A phenylalanine on a beta strand, with a tyrosine two positions along, marks the site where this nanobody is modelled to sit. The target is an addiction module toxin of the RelE/StbE family, from the Patescibacteria group.

Target sequence: MQNKYFVYIPKKPRKSVIKIPQPWQKRILDVLTALETNPFLGEKMHADMADRRKIVIWPYRIIYRIKEKEGIIEVLEIDHRQNMPYK

Starting nanobody: QVQLQESGGGLVQAGGSLRLSCAASGISLSNNVLAWYRQTPGKQRERIAIIDSQGMTKYVDSVKGRFTISRDDAKNTMYLQMNSLIPEDTAVYYCNLIRLEGGDSDDFWGRGTQVTVSS

Structure prediction before any mutation:
Amino acid sequence: MQNKYFVYIPKKPRKSVIKIPQPWQKRILDVLTALETNPFLGEKMHADMADRRKIVIWPYRIIYRIKEKEGIIEVLEIDHRQNMPYK
Amino acid sequence: QVQLQESGGGLVQAGGSLRLSCAASGISLSNNVLAWYRQTPGKQRERIAIIDSQGMTKYVDSVKGRFTISRDDAKNTMYLQMNSLIPEDTAVYYCNLIRLEGGDSDDFWGRGTQVTVSS
């Protein structure tokens, strides 16, 4: 039985995380690794983003989506909180 | 019509190697996530290897170091190179294509190919 999710980091969020300075980059990567076995770690988002979850590693935020049937976590965004379209 | 067709299975002695192929028609492999599963009678299918559109791979511990998943998007074919085979690798092997679109996703499966490893 597969008991790990595959964390898929598309090109855009992957480029974002590479530019993030230490120690936040390592903290973000550690959290992404933790999602492999703890996919529901992030907080459910609301309204038109209810299919997504967020994790805050201040001053950064990770937004992701769980594809439970496929066993995949799709990382949608990794960005500085002040650059987000909503606060 | 989307079809995935496995080939390359068969009987092999322990310690031997096989290369499985999965050819797709009716859908492009490009930009999609691909996986190999295997199943023994009476057990659930197990995902043993996965590769994303950027070439990032993951394996279950029981095959790590022995099996290699790869993709050739130009040939619309993915592969599983299986080395150092042991009798416990005996199973039906399935290829799987996962299409991720916005909030929804589709997955597609091949018919499976039997691999039998004799001691």
């Amino acid at each position: 039985m597969q008991n790990k999710y595959f964390v898929y980091i598309p090109k855009k969020p992957r480029k974002s995380v590479i530019k993030i300075p230490q120690p936040w980059q390592k903290r973000i990567l550690d959290v992404l690794t933790a999602l492999e076995t703890n996919p529901f770690l992030g907080e459910k988002m609301h309204a038109d983003m209810a299919d997504r979850r967020k994790i805050v590693i201040w001053p950064y935020r990770i937004i992701y989506r769980i594809k439970e049937k496929e066993g995949i976590i799709e990382v949608l965004e990794i960005d500085h909180r002040q650059n987000m379209p909503y606060k | 019509q989307v079809q995935l067709q496995e080939s390359g299975g068969g009987l092999v002695q322990a310690g031997g190697s096989l290369r499985l192929s999965c050819a797709a028609s009716g859908i492009s492999l490009s930009n999609n996530v691909l996986a190999w599963y295997r199943q023994t009678p009476g057990k659930q299918r197990e995902r043993i290897a996965i590769i994303d559109s950027q070439g990032m791979t993951k394996y279950v511990d029981s095959v790590k170091g022995r099996f290699t998943i790869s993709r050739d998007d130009a040939k619309n074919t993915m592969y599983l190179q299986m080395n150092s085979l042991i009798p416990e690798d005996t199973a039906v092997y399935y290829c799987n294509l996962i299409r991720l679109e916005g909030g929804d996703s589709d997955d597609f499966w091949g018919r499976g190919t039997q691999v039998t490893v004799s001691s």

All structures and binding outcomes here are computed predictions, and none has been measured. Numbering runs sequentially along each chain, without an antibody scheme. Each candidate is compared with the baseline, the best design so far.

Problem: What does I50L, in the nanobody's CDR2, do?

Solution: It is predicted to diminish binding sharply. I50 rests against the target's F6, and the leucine candidate cannot be placed reliably. The two side chains are the same size, so shape probably matters here.

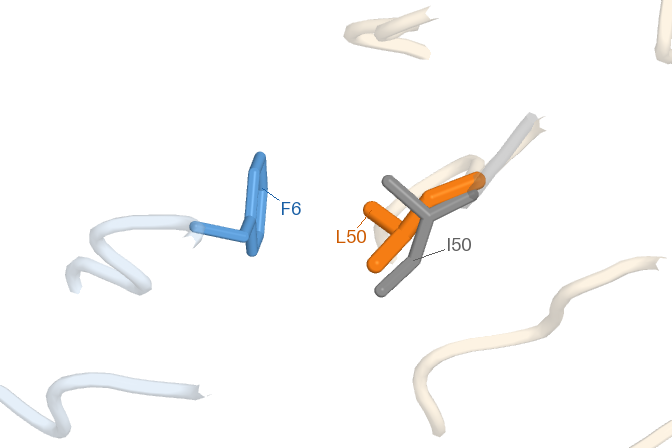
I50L beside target F6, with the old side chain in gray, the new one in orange and target residues in blue. The close-ups each come from a single predicted structure, whose polar contacts are dashed; a bond that most other predictions lack is treated as absent in the text.

Problem: How does L100Y, in CDR3, fare?

Solution: It scores below the baseline. L100 lies against target Y8 and K67. A bulkier, more rigid ring may fit poorly there, though the candidate's pose is too uncertain to show this.

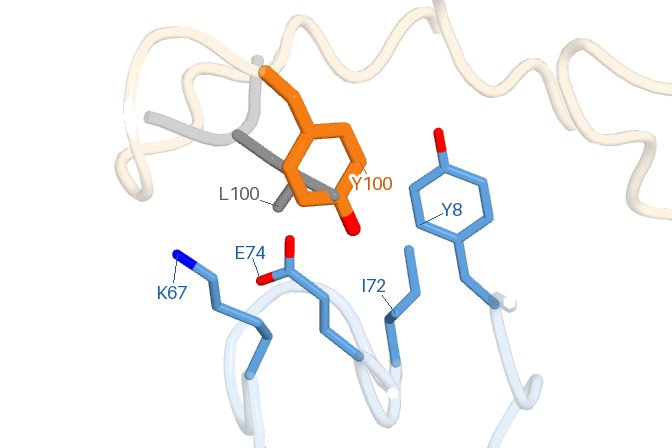
L100Y with target Y8, K67, I72 and E74.

Problem: What follows from M56G, in CDR2?

Solution: The mutation is predicted to diminish binding. M56 only grazes target F6, yet glycine leaves no dependable pose. So slight a contact hardly explains the loss, and added loop flexibility may contribute.

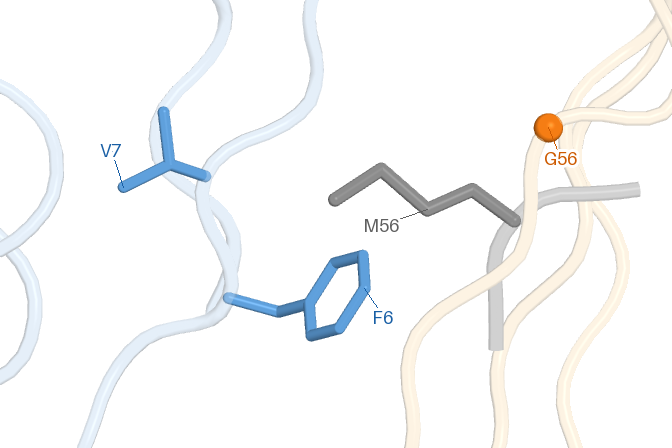
M56G with target F6 and V7.

Problem: How does G102V, in CDR3, compare?

Solution: It scores about level and is not kept. G102 has no steady contact, whereas the backbone of V102 hydrogen-bonds to target R65. Nanobody L100 also gains packing against target I72, and the E101 backbone bonds to target K67. However, S105 loses its hydrogen bond to target E70, which may offset these gains.

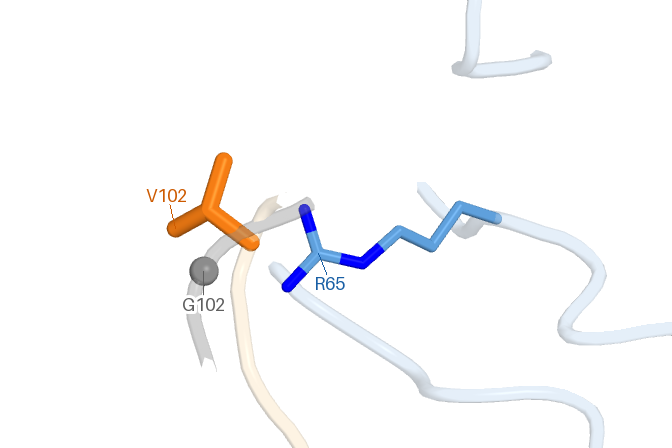
G102V with target R65.

Problem: What happens with I50W, in CDR2?

Solution: This candidate scores far below the baseline and has no trustworthy pose. Tryptophan is probably too large for the space isoleucine occupies against target F6.

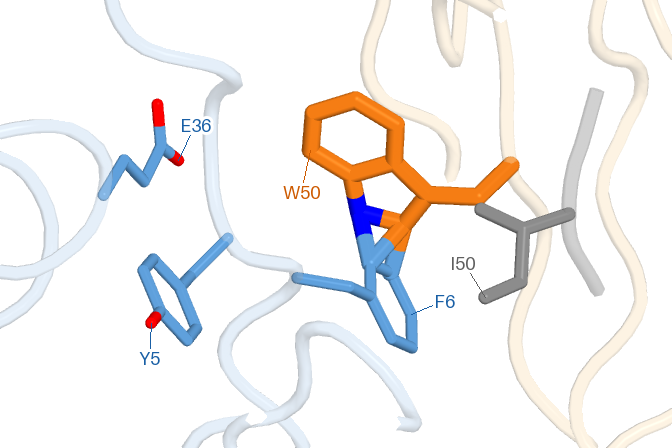
I50W with target Y5, F6 and E36.

Problem: And I50V, at the same position?

Solution: Predicted binding is essentially unchanged, so isoleucine stays. Valine preserves the packing against target F6, while nanobody D107 gains a salt bridge to target K69. Valine and isoleucine both branch at the beta carbon, unlike leucine and tryptophan, which suggests that this compact shape suits the spot.

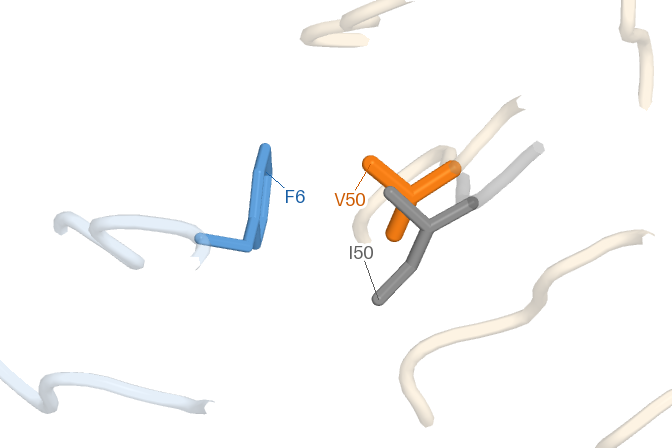
I50V with target F6.

Problem: What is the effect of I98Y, in CDR3?

Solution: It is predicted to diminish binding. I98 nestles against target E70 and I72, and no convincing placement emerges with tyrosine. Its ring may crowd those neighbours.

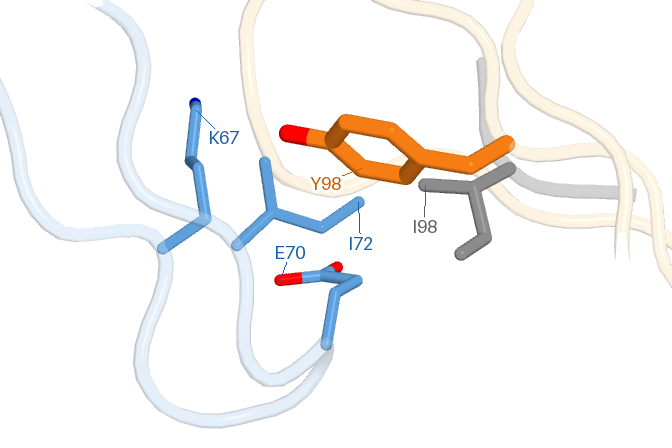
I98Y with target K67, E70 and I72.

Problem: Where does Q54V, in CDR2, land?

Solution: It scores alongside the baseline, which stands. Q54 hydrogen-bonds to the target's R14 and I9 backbone. Valine trades both bonds for packing against R14, and nanobody L100 gains contact with target I72. Nonpolar contact seems to make up for the lost bonds.

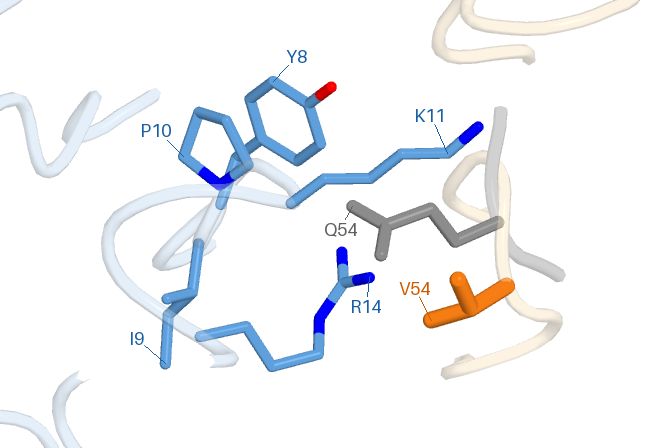
Q54V with target Y8, I9, P10, K11 and R14.

Problem: What comes of D104P, in CDR3?

Solution: Predicted binding holds steady, and the mutation is set aside. D104 merely brushes target K67, and proline makes no lasting contact, although L100 again picks up target I72. The aspartate side chain appears to contribute little.

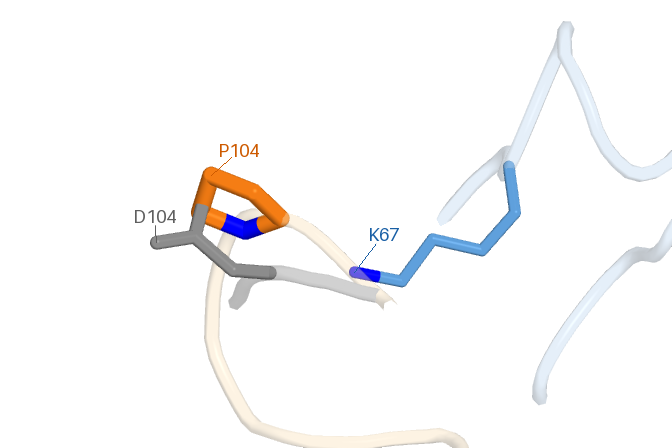
D104P with target K67.

Problem: How does S30I, in CDR1, turn out?

Solution: It scores about the same, so serine remains. Neither residue steadily touches the target, which probably leaves the added hydrophobic surface without a partner.

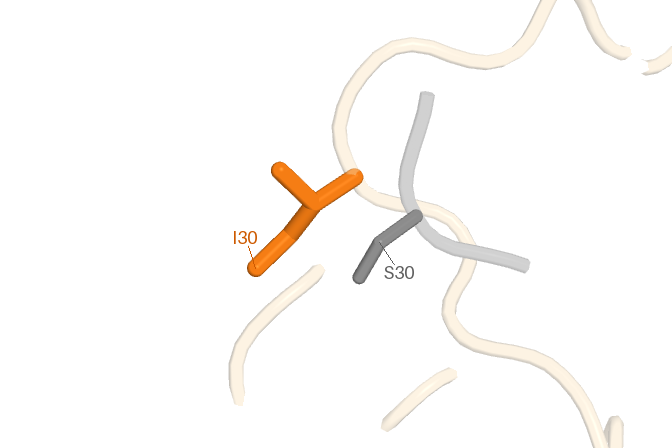
S30I, with no target residue near enough to be drawn.

Problem: What does D52Y do in CDR2?

Solution: The candidate scores below the baseline. D52 sits against target F6 and Y8, while the tyrosine version cannot be positioned with confidence. Aromatic rings often pack well together, but these two may leave room for only a short side chain.

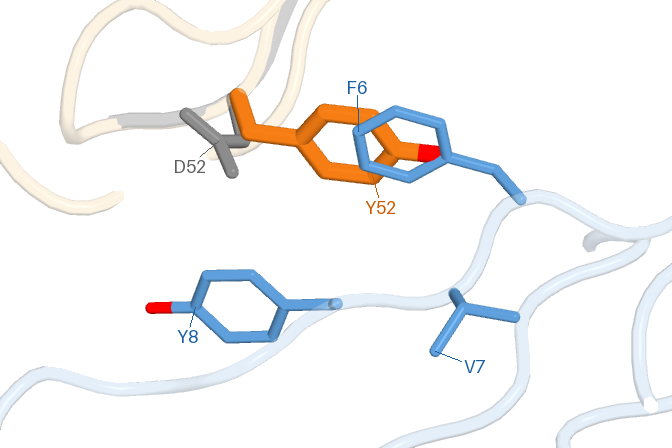
D52Y laid onto the earlier design's pose, with target F6, V7 and Y8.

Problem: How does K58Q, in CDR2, fare?

Solution: It is predicted to boost binding and becomes the baseline. K58 packs against target F6 and forms a salt bridge with target E36. Glutamine keeps the packing but exchanges the bridge for a hydrogen bond to the target's Y5 backbone. A neutral amide costs less to pull out of water than a charged amine, which may favor the exchange.

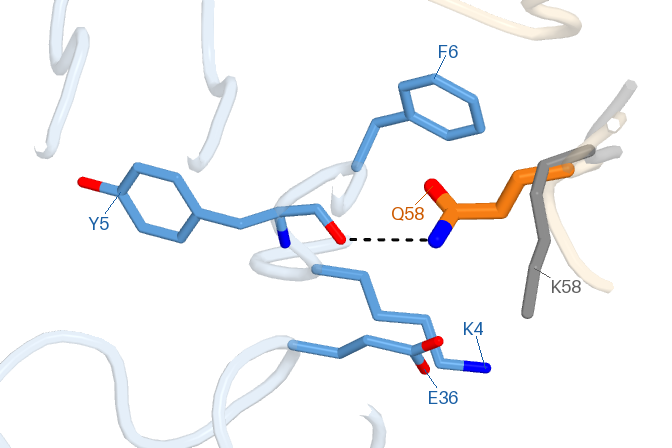
K58Q with target K4, Y5, F6 and E36.

Problem: With Q58 in place, what follows from I50G?

Solution: It scores far below the baseline, where I50 now touches both F6 and I72 of the target. Glycine removes the side chain, and the pose becomes uncertain. This fits a need for a compact, beta-branched hydrophobic residue.

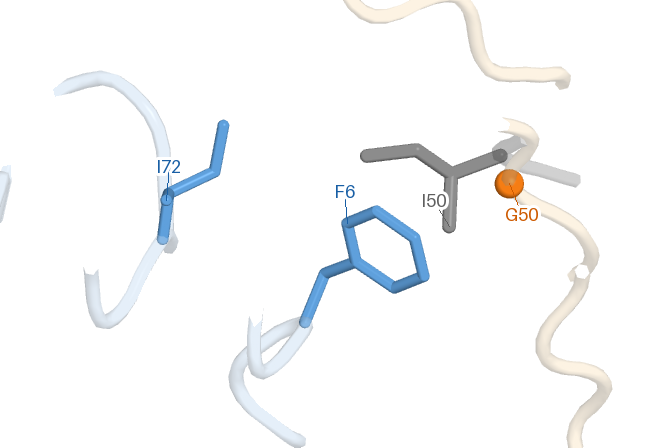
I50G with target F6 and I72.

Problem: What happens with Q58L, in CDR2?

Solution: Leucine is predicted to diminish binding. It still meets target F6, but its side chain cannot hydrogen-bond to the Y5 backbone. Lysine lacks that bond too, making it the likely source of glutamine's advantage.

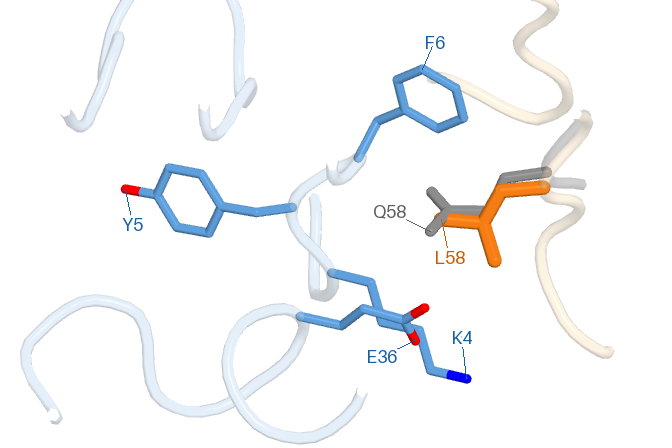
Q58L with target K4, Y5, F6 and E36.

Problem: How does S105V, in CDR3, compare?

Solution: It is predicted to diminish binding greatly. S105 hydrogen-bonds to target E70, and valine yields no reliable pose. Replacing a small hydroxyl-bearing residue with a branched hydrocarbon beside a carboxylate plausibly costs both the bond and the fit.

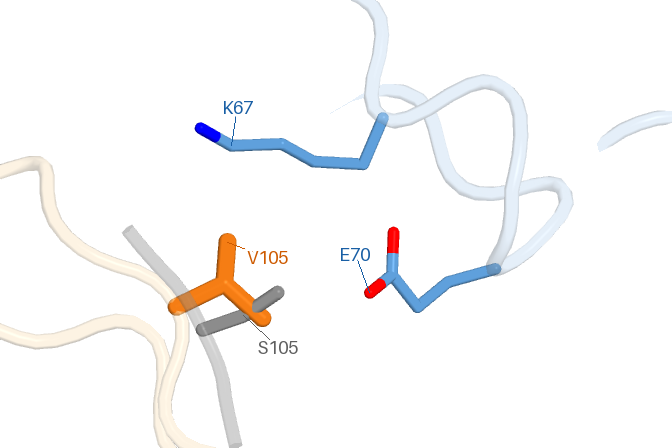
S105V with target K67 and E70.

Problem: What is the effect of S53D, in CDR2?

Solution: It scores above the baseline and is carried forward. S53, which hydrogen-bonds to target Y8 in the starting design, only skims it in the current baseline. Aspartate both bonds to Y8 and packs against it. Its longer reach and its carboxylate, a good acceptor for a tyrosine hydroxyl, probably account for the gain.

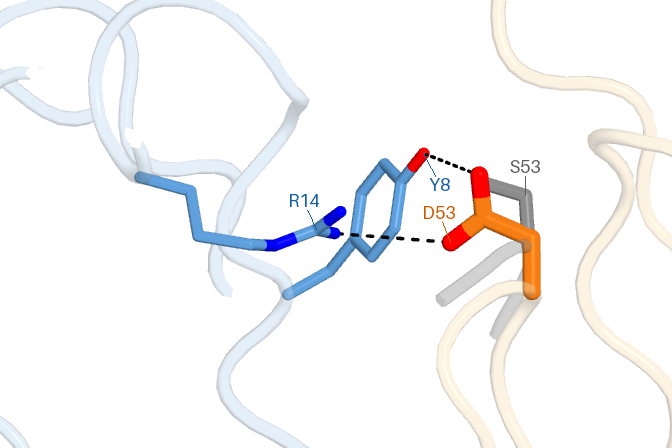
S53D with target Y8 and R14.

Problem: Where does V33I, in CDR1, land?

Solution: This mutation is predicted to boost binding and joins the baseline. V33 at this stage contacts target Y8, while isoleucine reaches both Y8 and I72, so its extra carbon likely fills a hydrophobic gap. Elsewhere, the nanobody's D104 backbone gains a hydrogen bond to target K67, and D107 comes near the like charge of target E70, a possible cost.

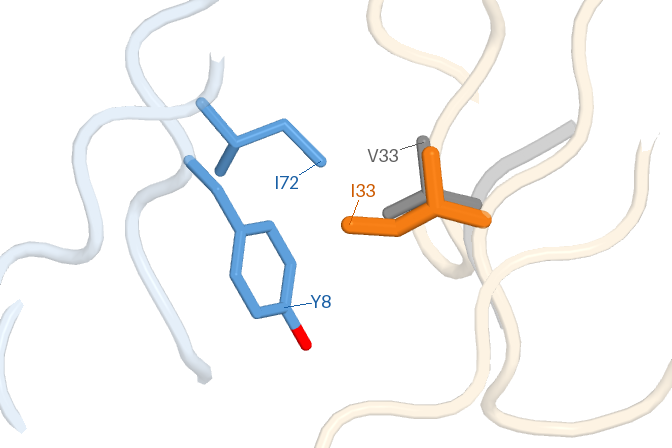
V33I with target Y8 and I72.

Problem: What comes of L100K, in CDR3?

Solution: It scores below the baseline. L100 now packs against target Y8 and E74, and lysine retains only Y8, forming no salt bridge with E74. The backbone bonds from nanobody G103 and D104 to target K67 disappear, as does the close approach of D107 to target E70. A positive charge near K67 may push the loop aside.

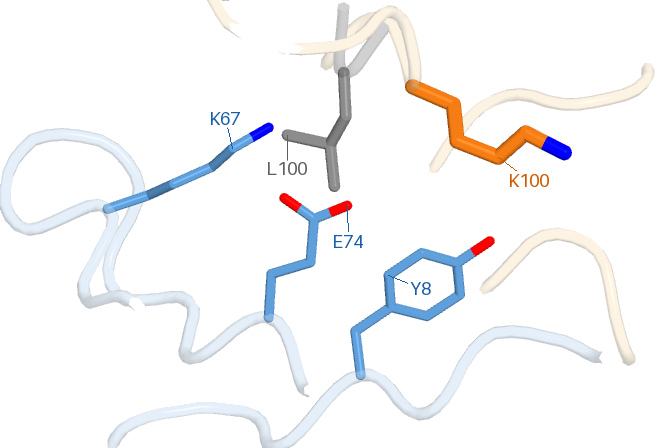
L100K with target Y8, K67 and E74.

Problem: How does G103L, in CDR3, turn out?

Solution: Predicted binding barely moves, and glycine stays. Leucine keeps the backbone hydrogen bond to target K67 and adds packing against target D51 and R65. These charged residues may offer a hydrophobic side chain little reward.

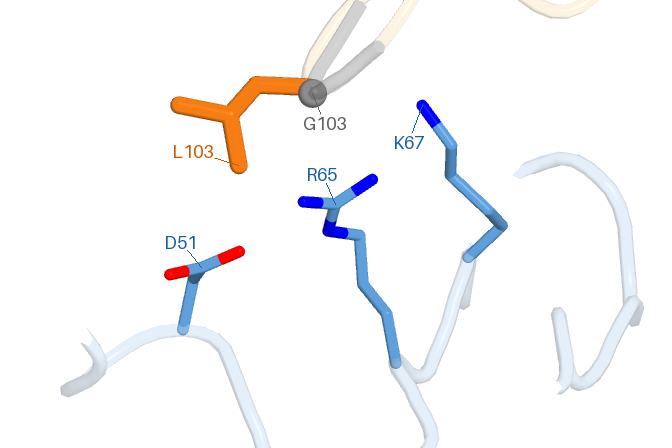
G103L with target D51, R65 and K67.

The best design overall carries V33I/S53D/K58Q. It scores far above the starting nanobody, and its interface is predicted with confidence.

Final sequence: QVQLQESGGGLVQAGGSLRLSCAASGISLSNNILAWYRQTPGKQRERIAIIDDQGMTQYVDSVKGRFTISRDDAKNTMYLQMNSLIPEDTAVYYCNLIRLEGGDSDDFWGRGTQVTVSS

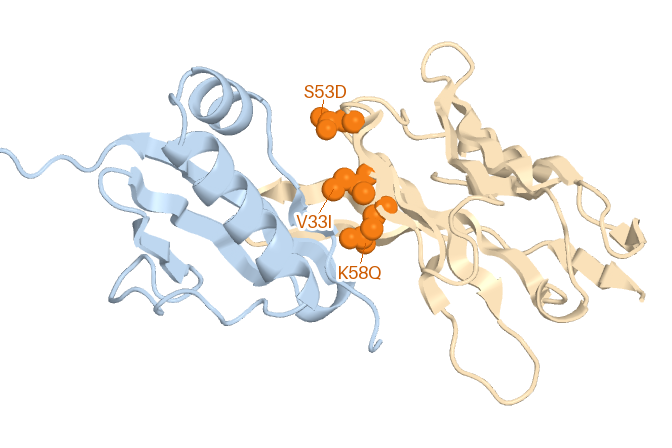
The whole final complex, with the target in pale blue, the nanobody in pale orange and the side chains that differ from the start as orange spheres.

The predictions favor a binder that covers the target's F6, Y8 and I72 with closely fitted aliphatic side chains. On the nanobody, that means isoleucine at 33 and 98, leucine at 100, and beta-branched isoleucine or valine at 50. Near F6, aspartate is preferred to tyrosine at 52, and methionine to glycine at 56.

Around this core, they favor well-placed hydrogen bonds: from Q58 to the target's Y5 backbone, from D53 to its Y8, and from S105 to its E70. In the final model, the backbone of nanobody residues 102 to 104 also holds target K67. Framework R47, which no candidate tests, bonds to the backbone of target K4, E70 and G71. Nanobody positions 30, 54 and 102 to 104 each tolerate the one substitution tried, without benefit.

The changes to avoid, on these predictions, are large aromatic rings at 50, 52, 98 or 100, leucine or glycine at 50, lysine at 100, and nonpolar replacements for the hydrogen-bonding side chains at 58 and 105.